A nanobody against a TlpA family protein disulfide reductase

The target is a TlpA family protein disulfide reductase from an Anaerolineales bacterium, possibly a single domain of it: MVLNFWASWCKPCEQEAAELEEAWKFYEADDEVVFLGADYVDTEPEARAYLKKYGITFSNGPDMGTKISQMFRIRGVPETYFIDQNGVLYFVKIGPFVSVDEIKSIVAQKLP

The starting nanobody, numbered sequentially like the target, is: QVQLVESGGGLVQAGGSLRLSCAASGSVSNFYYMGWYRQAPGKQREVVATSLLGIFTKYADSVKGRFTISRDNDKNTVDLQMNNLKPEDTADYYCRAGRVNPSRRQVDYWGQGTQVTVSS

Modelled complex:
């Protein structure tokens, strides 16, 4: 699982949006890979506008009551958490990704 | 200090049902991962069912359609409803829970296990 914390007001999140979507498109046919966005401290209309603006197609939802953010002890956005098929948190990215290859290399660490 | 305590194991006839329960004791409730594992005599421990974020569930192929995992975040419990039990389901069943420490690393907790025996 690729768990991405973001918000519509987050400028660095915008820098990685296309890279995350491209990586998702590369993996979307692979049942072993799931991308999930957690919308952090945001409004529903602004979050939907962000997803539409950047063409995000992987699953997203609001982090109600910051419950997921507290589980992962996030300090801000963007932060991305990589969880393998055994529920192991094996990589944490603080700040935006600079390339699709960066994302792909981390996902590939736990693929056959 | 977190302790996981399993309950609900026992002897049951084939075709019967059992409900396993795992409760997390202590002050910690922020598990991103809870799941059930089993180990039959002479075999390696295997995953049975998992709950990630309370949103995503996965099942071993051998238990799909027969077992159901459910999670109660308010009570810090995870249950495994086991229906249509088979002798092959005989094993020690273990609860696992994962949380994130202050360094953003996973910490695992394991229960002591509960025995399930399915007689033919």

Every structure and binding outcome here comes from computation, and nothing has been measured.

1. N30→L/Y33→E, applied to the starting nanobody, yields a much looser predicted binder. In CDR1, N30 rests against the target's helical M71, and Y33 lies over its loop residues N86 and G87. The candidate has no reliable docked structure, so we cannot say which edit does the damage. The starting design remains our parent sequence, the best so far and the base for further edits.

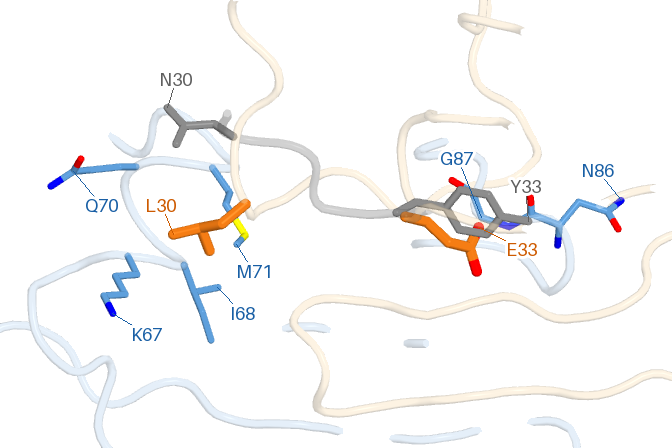
N30→L/Y33→E overlaid on the parent's pose near target M71, N86 and G87, with old side chains gray, new ones orange and target residues blue. These views use one predicted model apiece and draw its polar contacts as dashes; some don't hold up in repeat predictions, and the text doesn't count them.

2. The short version for N30→G/Y33→S/Q106→T: likely no change in binding. G30 only grazes target M71, while S33 keeps contact with G87 but leaves N86. In CDR3, T106 preserves glutamine's hydrogen bond to the target's L89 backbone but gives up V88. Apparently none of the original side chains is indispensable. We keep the parent sequence.

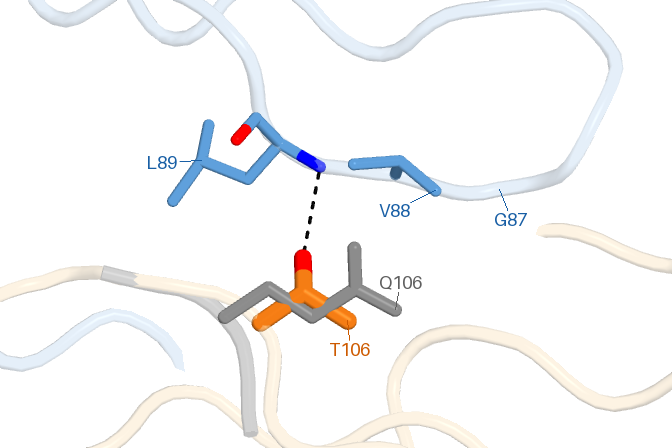
Q106→T beside target G87, V88 and L89.

3. One would expect F31→Y/Y32→H to bind far more weakly than the parent sequence. Binder F31 only brushes target M71, but Y32 nestles against M71, F72 and I83 and hydrogen-bonds to the backbone of G87 and L89. No dependable complex emerges. Histidine, shorter and more polar than tyrosine, is the natural suspect, though the edits are not separated.

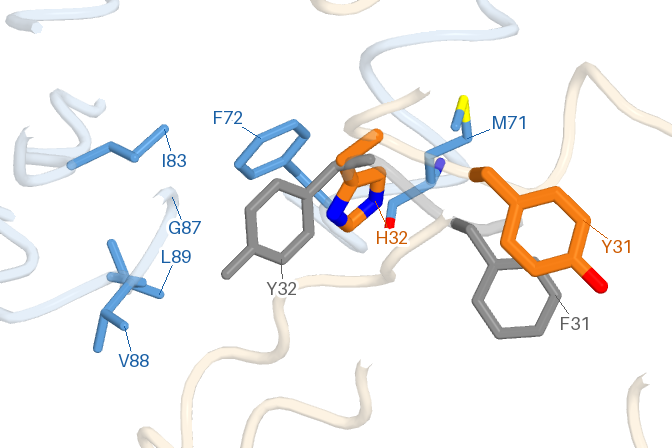
F31→Y/Y32→H near target M71, F72, I83, G87 and L89.

4. Y32→F/R96→E gives a looser binder in the prediction. F32 retains the hydrophobic contacts with target M71, F72 and I83, but without a hydroxyl it loses the bonds to G87 and L89. In CDR3, E96 drops arginine's hydrogen bond to the target's N86 backbone. Both edits remove donors that hold the same target loop, and either loss could matter.

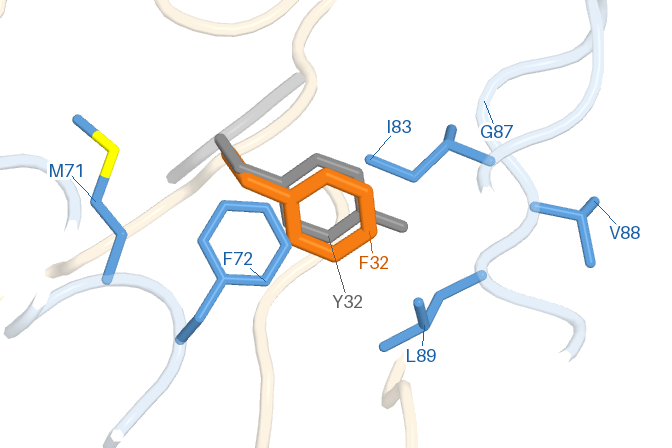
Y32→F among target M71, F72, I83, G87 and L89.

5. For N101→Y, the short version is likely worse binding. N101, in CDR3, makes a backbone hydrogen bond with target R73, whereas tyrosine merely skims that residue. Binder Q106 also trades its hydrogen bond to target L89 for simple contact. I infer that the bulky ring disturbs how CDR3 lies along the target.

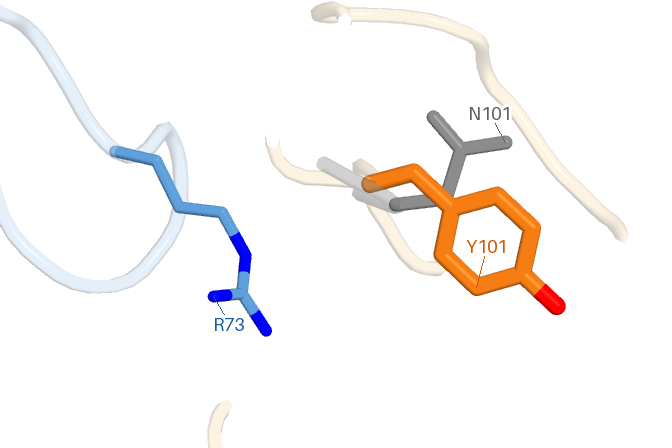
N101→Y next to target R73.

6. We would expect V100→M to bind more weakly than the parent sequence. This CDR3 valine sits against target F72 and makes a backbone hydrogen bond with R73. Methionine keeps both and reaches M71 and L89 too, but binder Y32 loses its contact with M71 and its bond to L89. The longer side chain may be crowding the tyrosine, so added contact need not help.

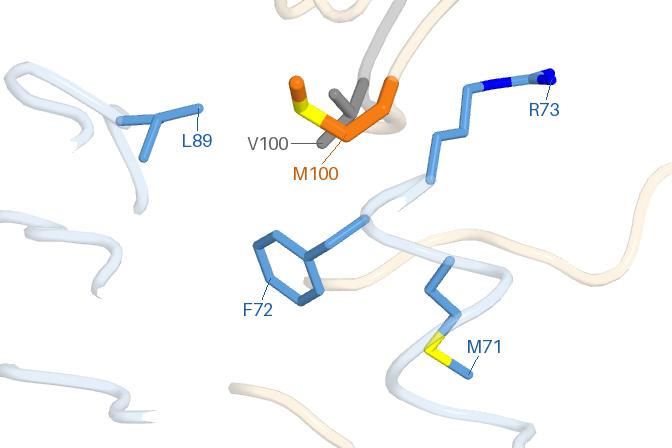
V100→M with target M71, F72, R73 and L89.

7. Y32→N/R104→K produces a much looser predicted binder, with no trustworthy placement on the target. Asparagine lacks the ring that Y32 sets against target M71, F72 and I83. In CDR3, R104 lies against target R75, despite their like charges, and forms a salt bridge with E79. Lysine preserves the charge but not the flat guanidinium group. Either edit could be responsible.

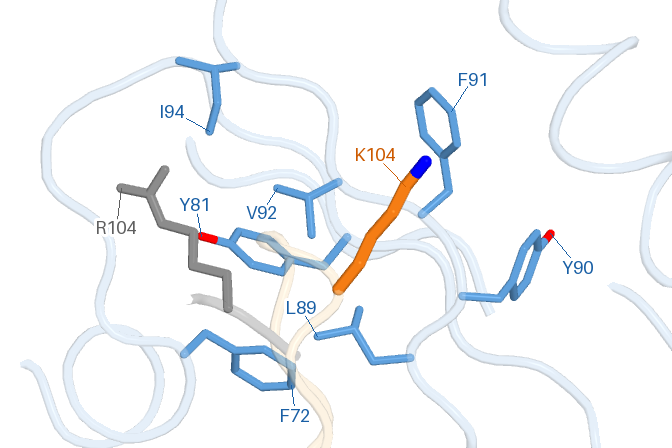
R104→K overlaid on the parent's pose, near target F72, Y81, V92 and I94.

8. The short version for N30→G/N101→G: binding likely stays the same. G30 again has little contact with target M71, and G101 keeps the backbone hydrogen bond to R73. Set beside the tyrosine in candidate 5, this suggests that position 101 works through its main chain and has no need of a large side chain. The parent sequence stands.

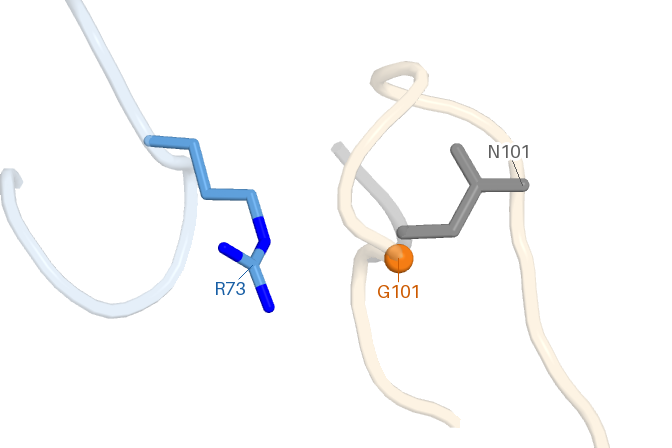
N101→G next to target R73.

9. One would expect P102→A to bind about as tightly as the parent sequence. This CDR3 proline leans on target R73. Alanine gives up that contact and makes a backbone hydrogen bond with R75 instead. One interaction may offset the other, and the edit is not carried forward.

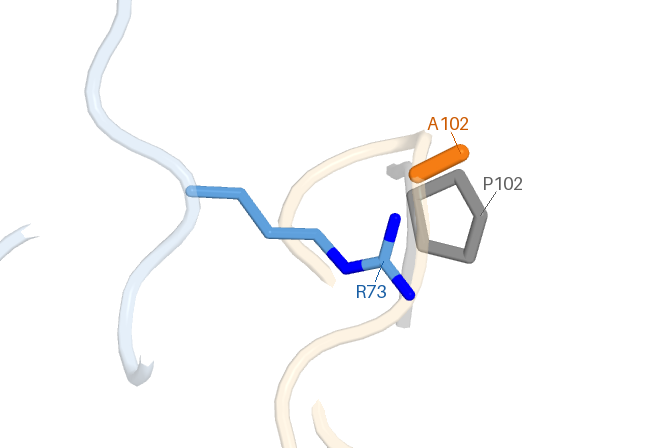
P102→A beside target R73.

10. L52→V/R104→M, applied to this binder, is predicted to loosen its hold. In CDR2, V52 still meets target M1 and I83, as leucine does, although binder F56 slips off target L36. M104 loses the E79 salt bridge and the R75 contact, and only skims Y81, V92 and I94. The missing charge pair is a plausible cause, but the shorter residue at 52 may contribute.

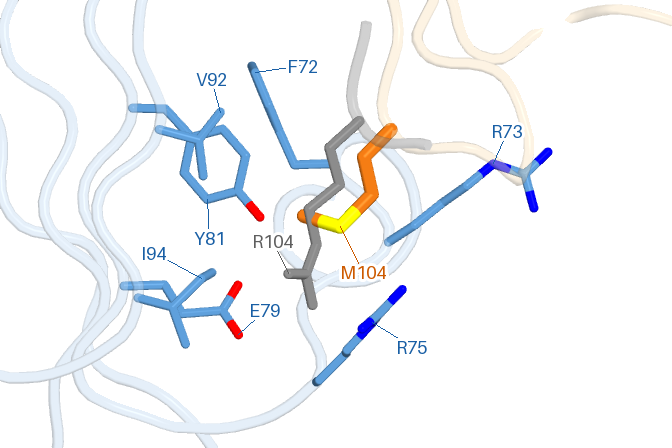
R104→M near target R75, E79, Y81, V92 and I94.

11. In short, Y33→S/G98→L/D108→A means likely better binding. In CDR3, glycine 98 has no lasting contact, while leucine covers target G87 and V88. S33 withdraws to a light touch on G87, and position 108 stays clear of the target. Binder Y32 loses target I83, and Q106 its bond to L89. Leucine may fill space vacated by the tyrosine, but no edit is isolated. This becomes the parent sequence.

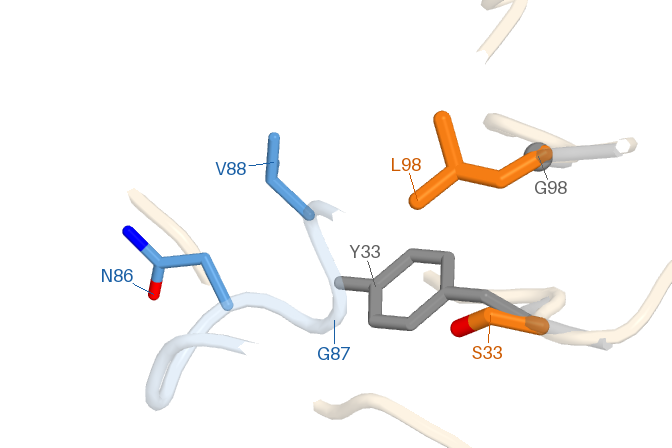
Y33→S/G98→L over target N86, G87 and V88.

12. We would expect S33→T/L98→I to bind about as tightly as the new parent sequence. T33 gains a hydrogen bond to the target's G87 backbone, while binder Y32 loses its own bond there. I98 keeps V88 but leaves G87. The contacts seem to be redistributed without net benefit, so S33 and L98 stay.

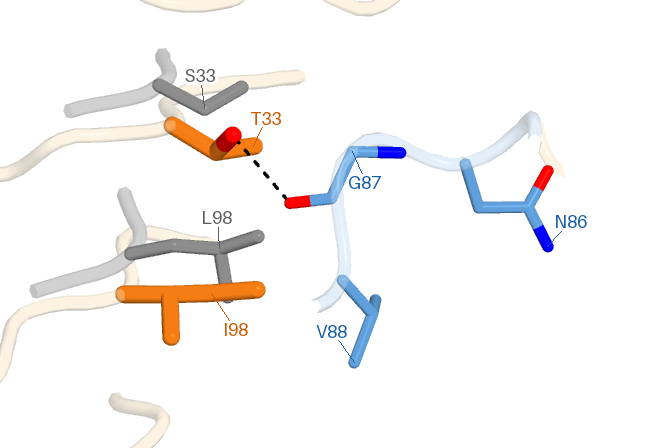
S33→T/L98→I over target N86, G87 and V88.

13. L52→I/R99→E yields a tighter predicted binder. I52 keeps target M1 and I83 and adds G87. In CDR3, R99 sits close to the target's positive R73, and glutamate removes that likely repulsion without forming a stable contact. Binder Y32 regains I83 and Q106 its bond to L89, though L53, F56 and L98 shed some contact. Shape, charge or both may help, and the pair enters the parent sequence.

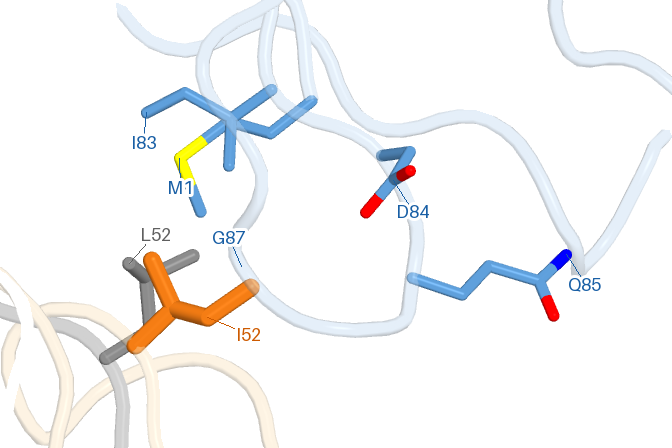
L52→I beside target M1, I83 and G87.

14. The short version for N101→D: likely no change. Aspartate keeps the backbone hydrogen bond to target R73, just as asparagine and glycine do, and its charge gains no salt bridge with that arginine. This again points to a main-chain role for the position. We retain N101.

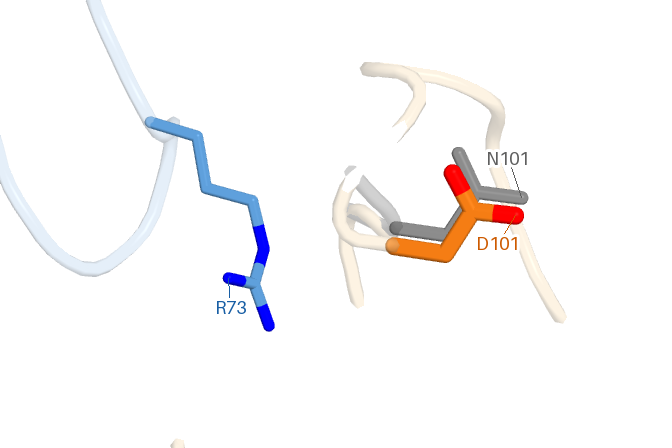
N101→D next to target R73.

15. One would expect R96→Y/V100→P/R104→K to bind far more weakly than the parent sequence. Y96 still bonds to the target's N86 backbone. P100 touches M71 and F72, but proline has no amide hydrogen, and the backbone bonds from both 100 and 101 to R73 vanish. K104 loses its hold on R75 and E79, and binder Q106 leaves V88 and L89. CDR3 appears to shift broadly, and we cannot apportion the blame.

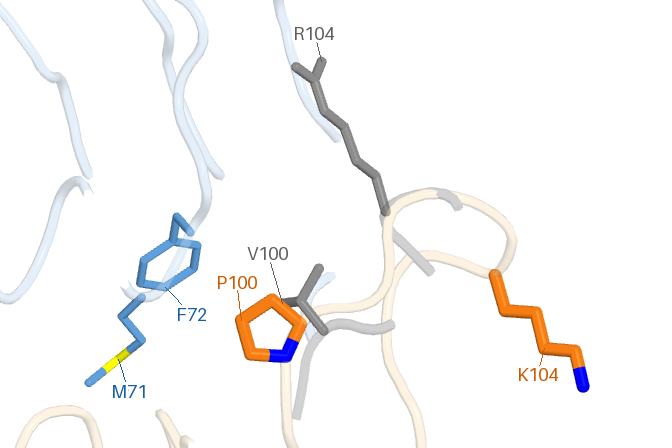
V100→P/R104→K with the parent overlaid on the new pose, near target M71 and F72.

16. L53→I/V100→D results in a looser predicted binder. In CDR2, I53 turns leucine's glancing contacts into firmer ones with target L3, I68, M71 and F72. D100 keeps the backbone bond to R73 but puts a carboxylate against hydrophobic F72 and L89, and binder Y32 loses its bond to G87. The cost of shielding that charge from water may outweigh any gain at 53.

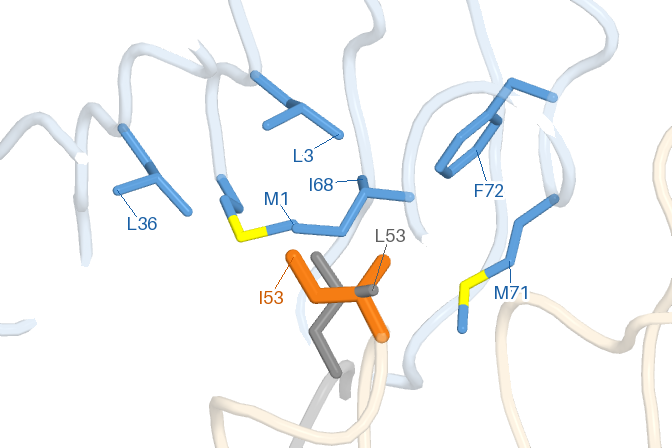
L53→I among target L3, I68, M71 and F72.

17. For T50→H/R104→I/Q106→V, the short version is likely worse binding. In CDR2, H50 keeps threonine's contact with target N86 and adds a hydrogen bond to the Q85 backbone. I104 rests on R73 but loses R75 and the E79 salt bridge, while V106 touches L89 without glutamine's hydrogen bond. Binder D74 gains a salt bridge to target K67, evidently too little to compensate. Suspicion again falls on losing R104, though never in isolation.

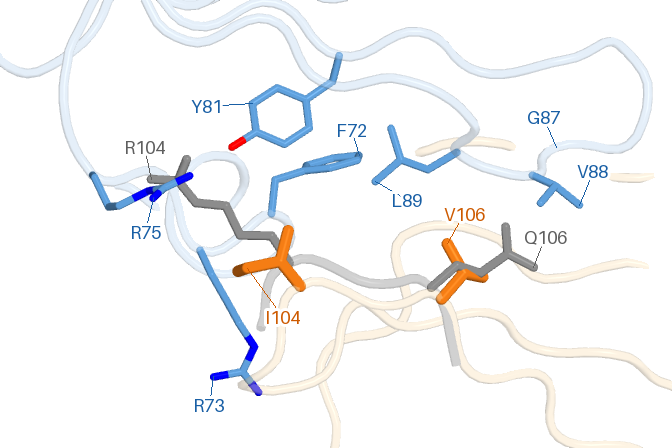
R104→I/Q106→V near target R73, R75, V88 and L89.

18. We would expect L98→A/Q106→L to bind more weakly than the parent sequence. A98 scarcely reaches target G87, which leucine covers. L106 stays against V88 but cannot make glutamine's hydrogen bond to the L89 backbone. The result fits a need for bulk at 98, although the larger hydrophobic group at 106 could also be unhelpful.

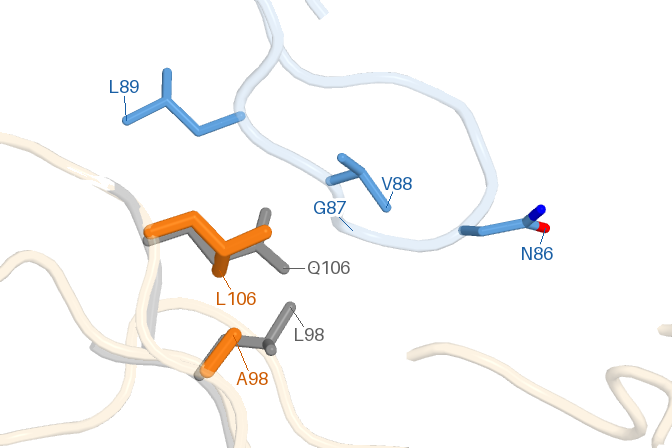
L98→A/Q106→L along target N86, G87, V88 and L89.

19. Q106→A, applied alone, yields a tighter predicted binder. Alanine gives up the hydrogen bond to target L89 and only brushes V88 and L89. Meanwhile binder L98 regains V88, and V100 extends to M71 and L89. A small side chain may let these neighbours settle closer. That bond is evidently dispensable, so its loss alone is unlikely to explain candidates 17 and 18. We adopt the edit.

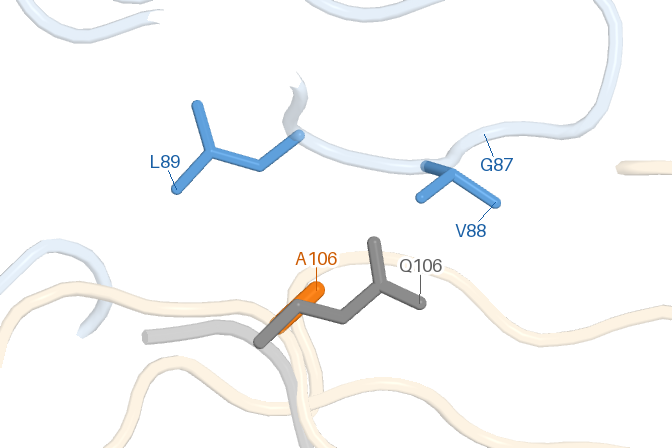
Q106→A beside target G87, V88 and L89.

Candidate 19 is the best design overall, with a confidently modelled interface and far better predicted binding than the start. It carries Y33→S/L52→I/G98→L/R99→E/Q106→A/D108→A, and its sequence is: QVQLVESGGGLVQAGGSLRLSCAASGSVSNFYSMGWYRQAPGKQREVVATSILGIFTKYADSVKGRFTISRDNDKNTVDLQMNNLKPEDTADYYCRALEVNPSRRAVAYWGQGTQVTVSS

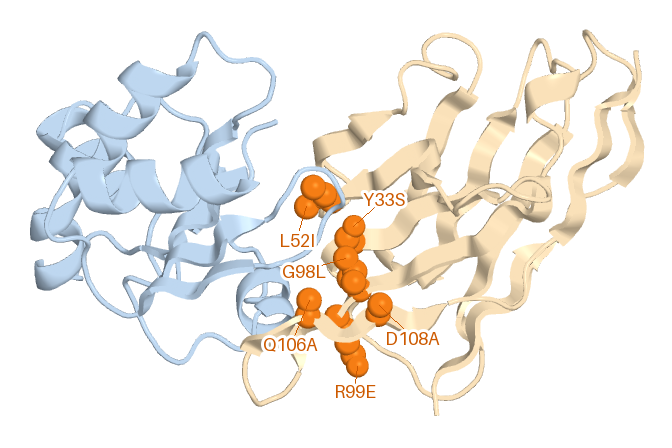
The final complex, with the target pale blue, the binder pale orange and side chains that differ from the start as orange spheres.

So what does this target want? The predictions favor hydrophobic cover for its M71, F72, I83 and L89, together with hydrogen bonds to its exposed loop backbone. Binder Y32 supplies both, with a ring against F72 and I83 and bonds to G87 and L89. A compact hydrophobic residue suits position 100, where valine joins N101 in making backbone bonds to target R73. R96 bonds to the target's N86 backbone, and R104 pairs with E79 while lying against R73, R75, Y81 and I94. Every candidate replacing Y32 or R104 fares worse, though always alongside other edits.

Around that core, the predictions favor binder I52, L53 and F56 over the hydrophobic patch formed by target M1, V34, F72 and I83. They favor a leucine-sized group at 98 over target G87 and V88, with small residues at 33 and 106. Glutamate at 99 is preferred to arginine near target R73, at least in company with I52. Only the gain from A106 is shown by a single edit.

Binder positions 30, 101 and 102 tolerate small side chains. The things to avoid, on these predictions, are a bulky ring at 101, methionine at 100 and probably proline or aspartate there too, and giving up either the tyrosine at 32 or the arginine at 104.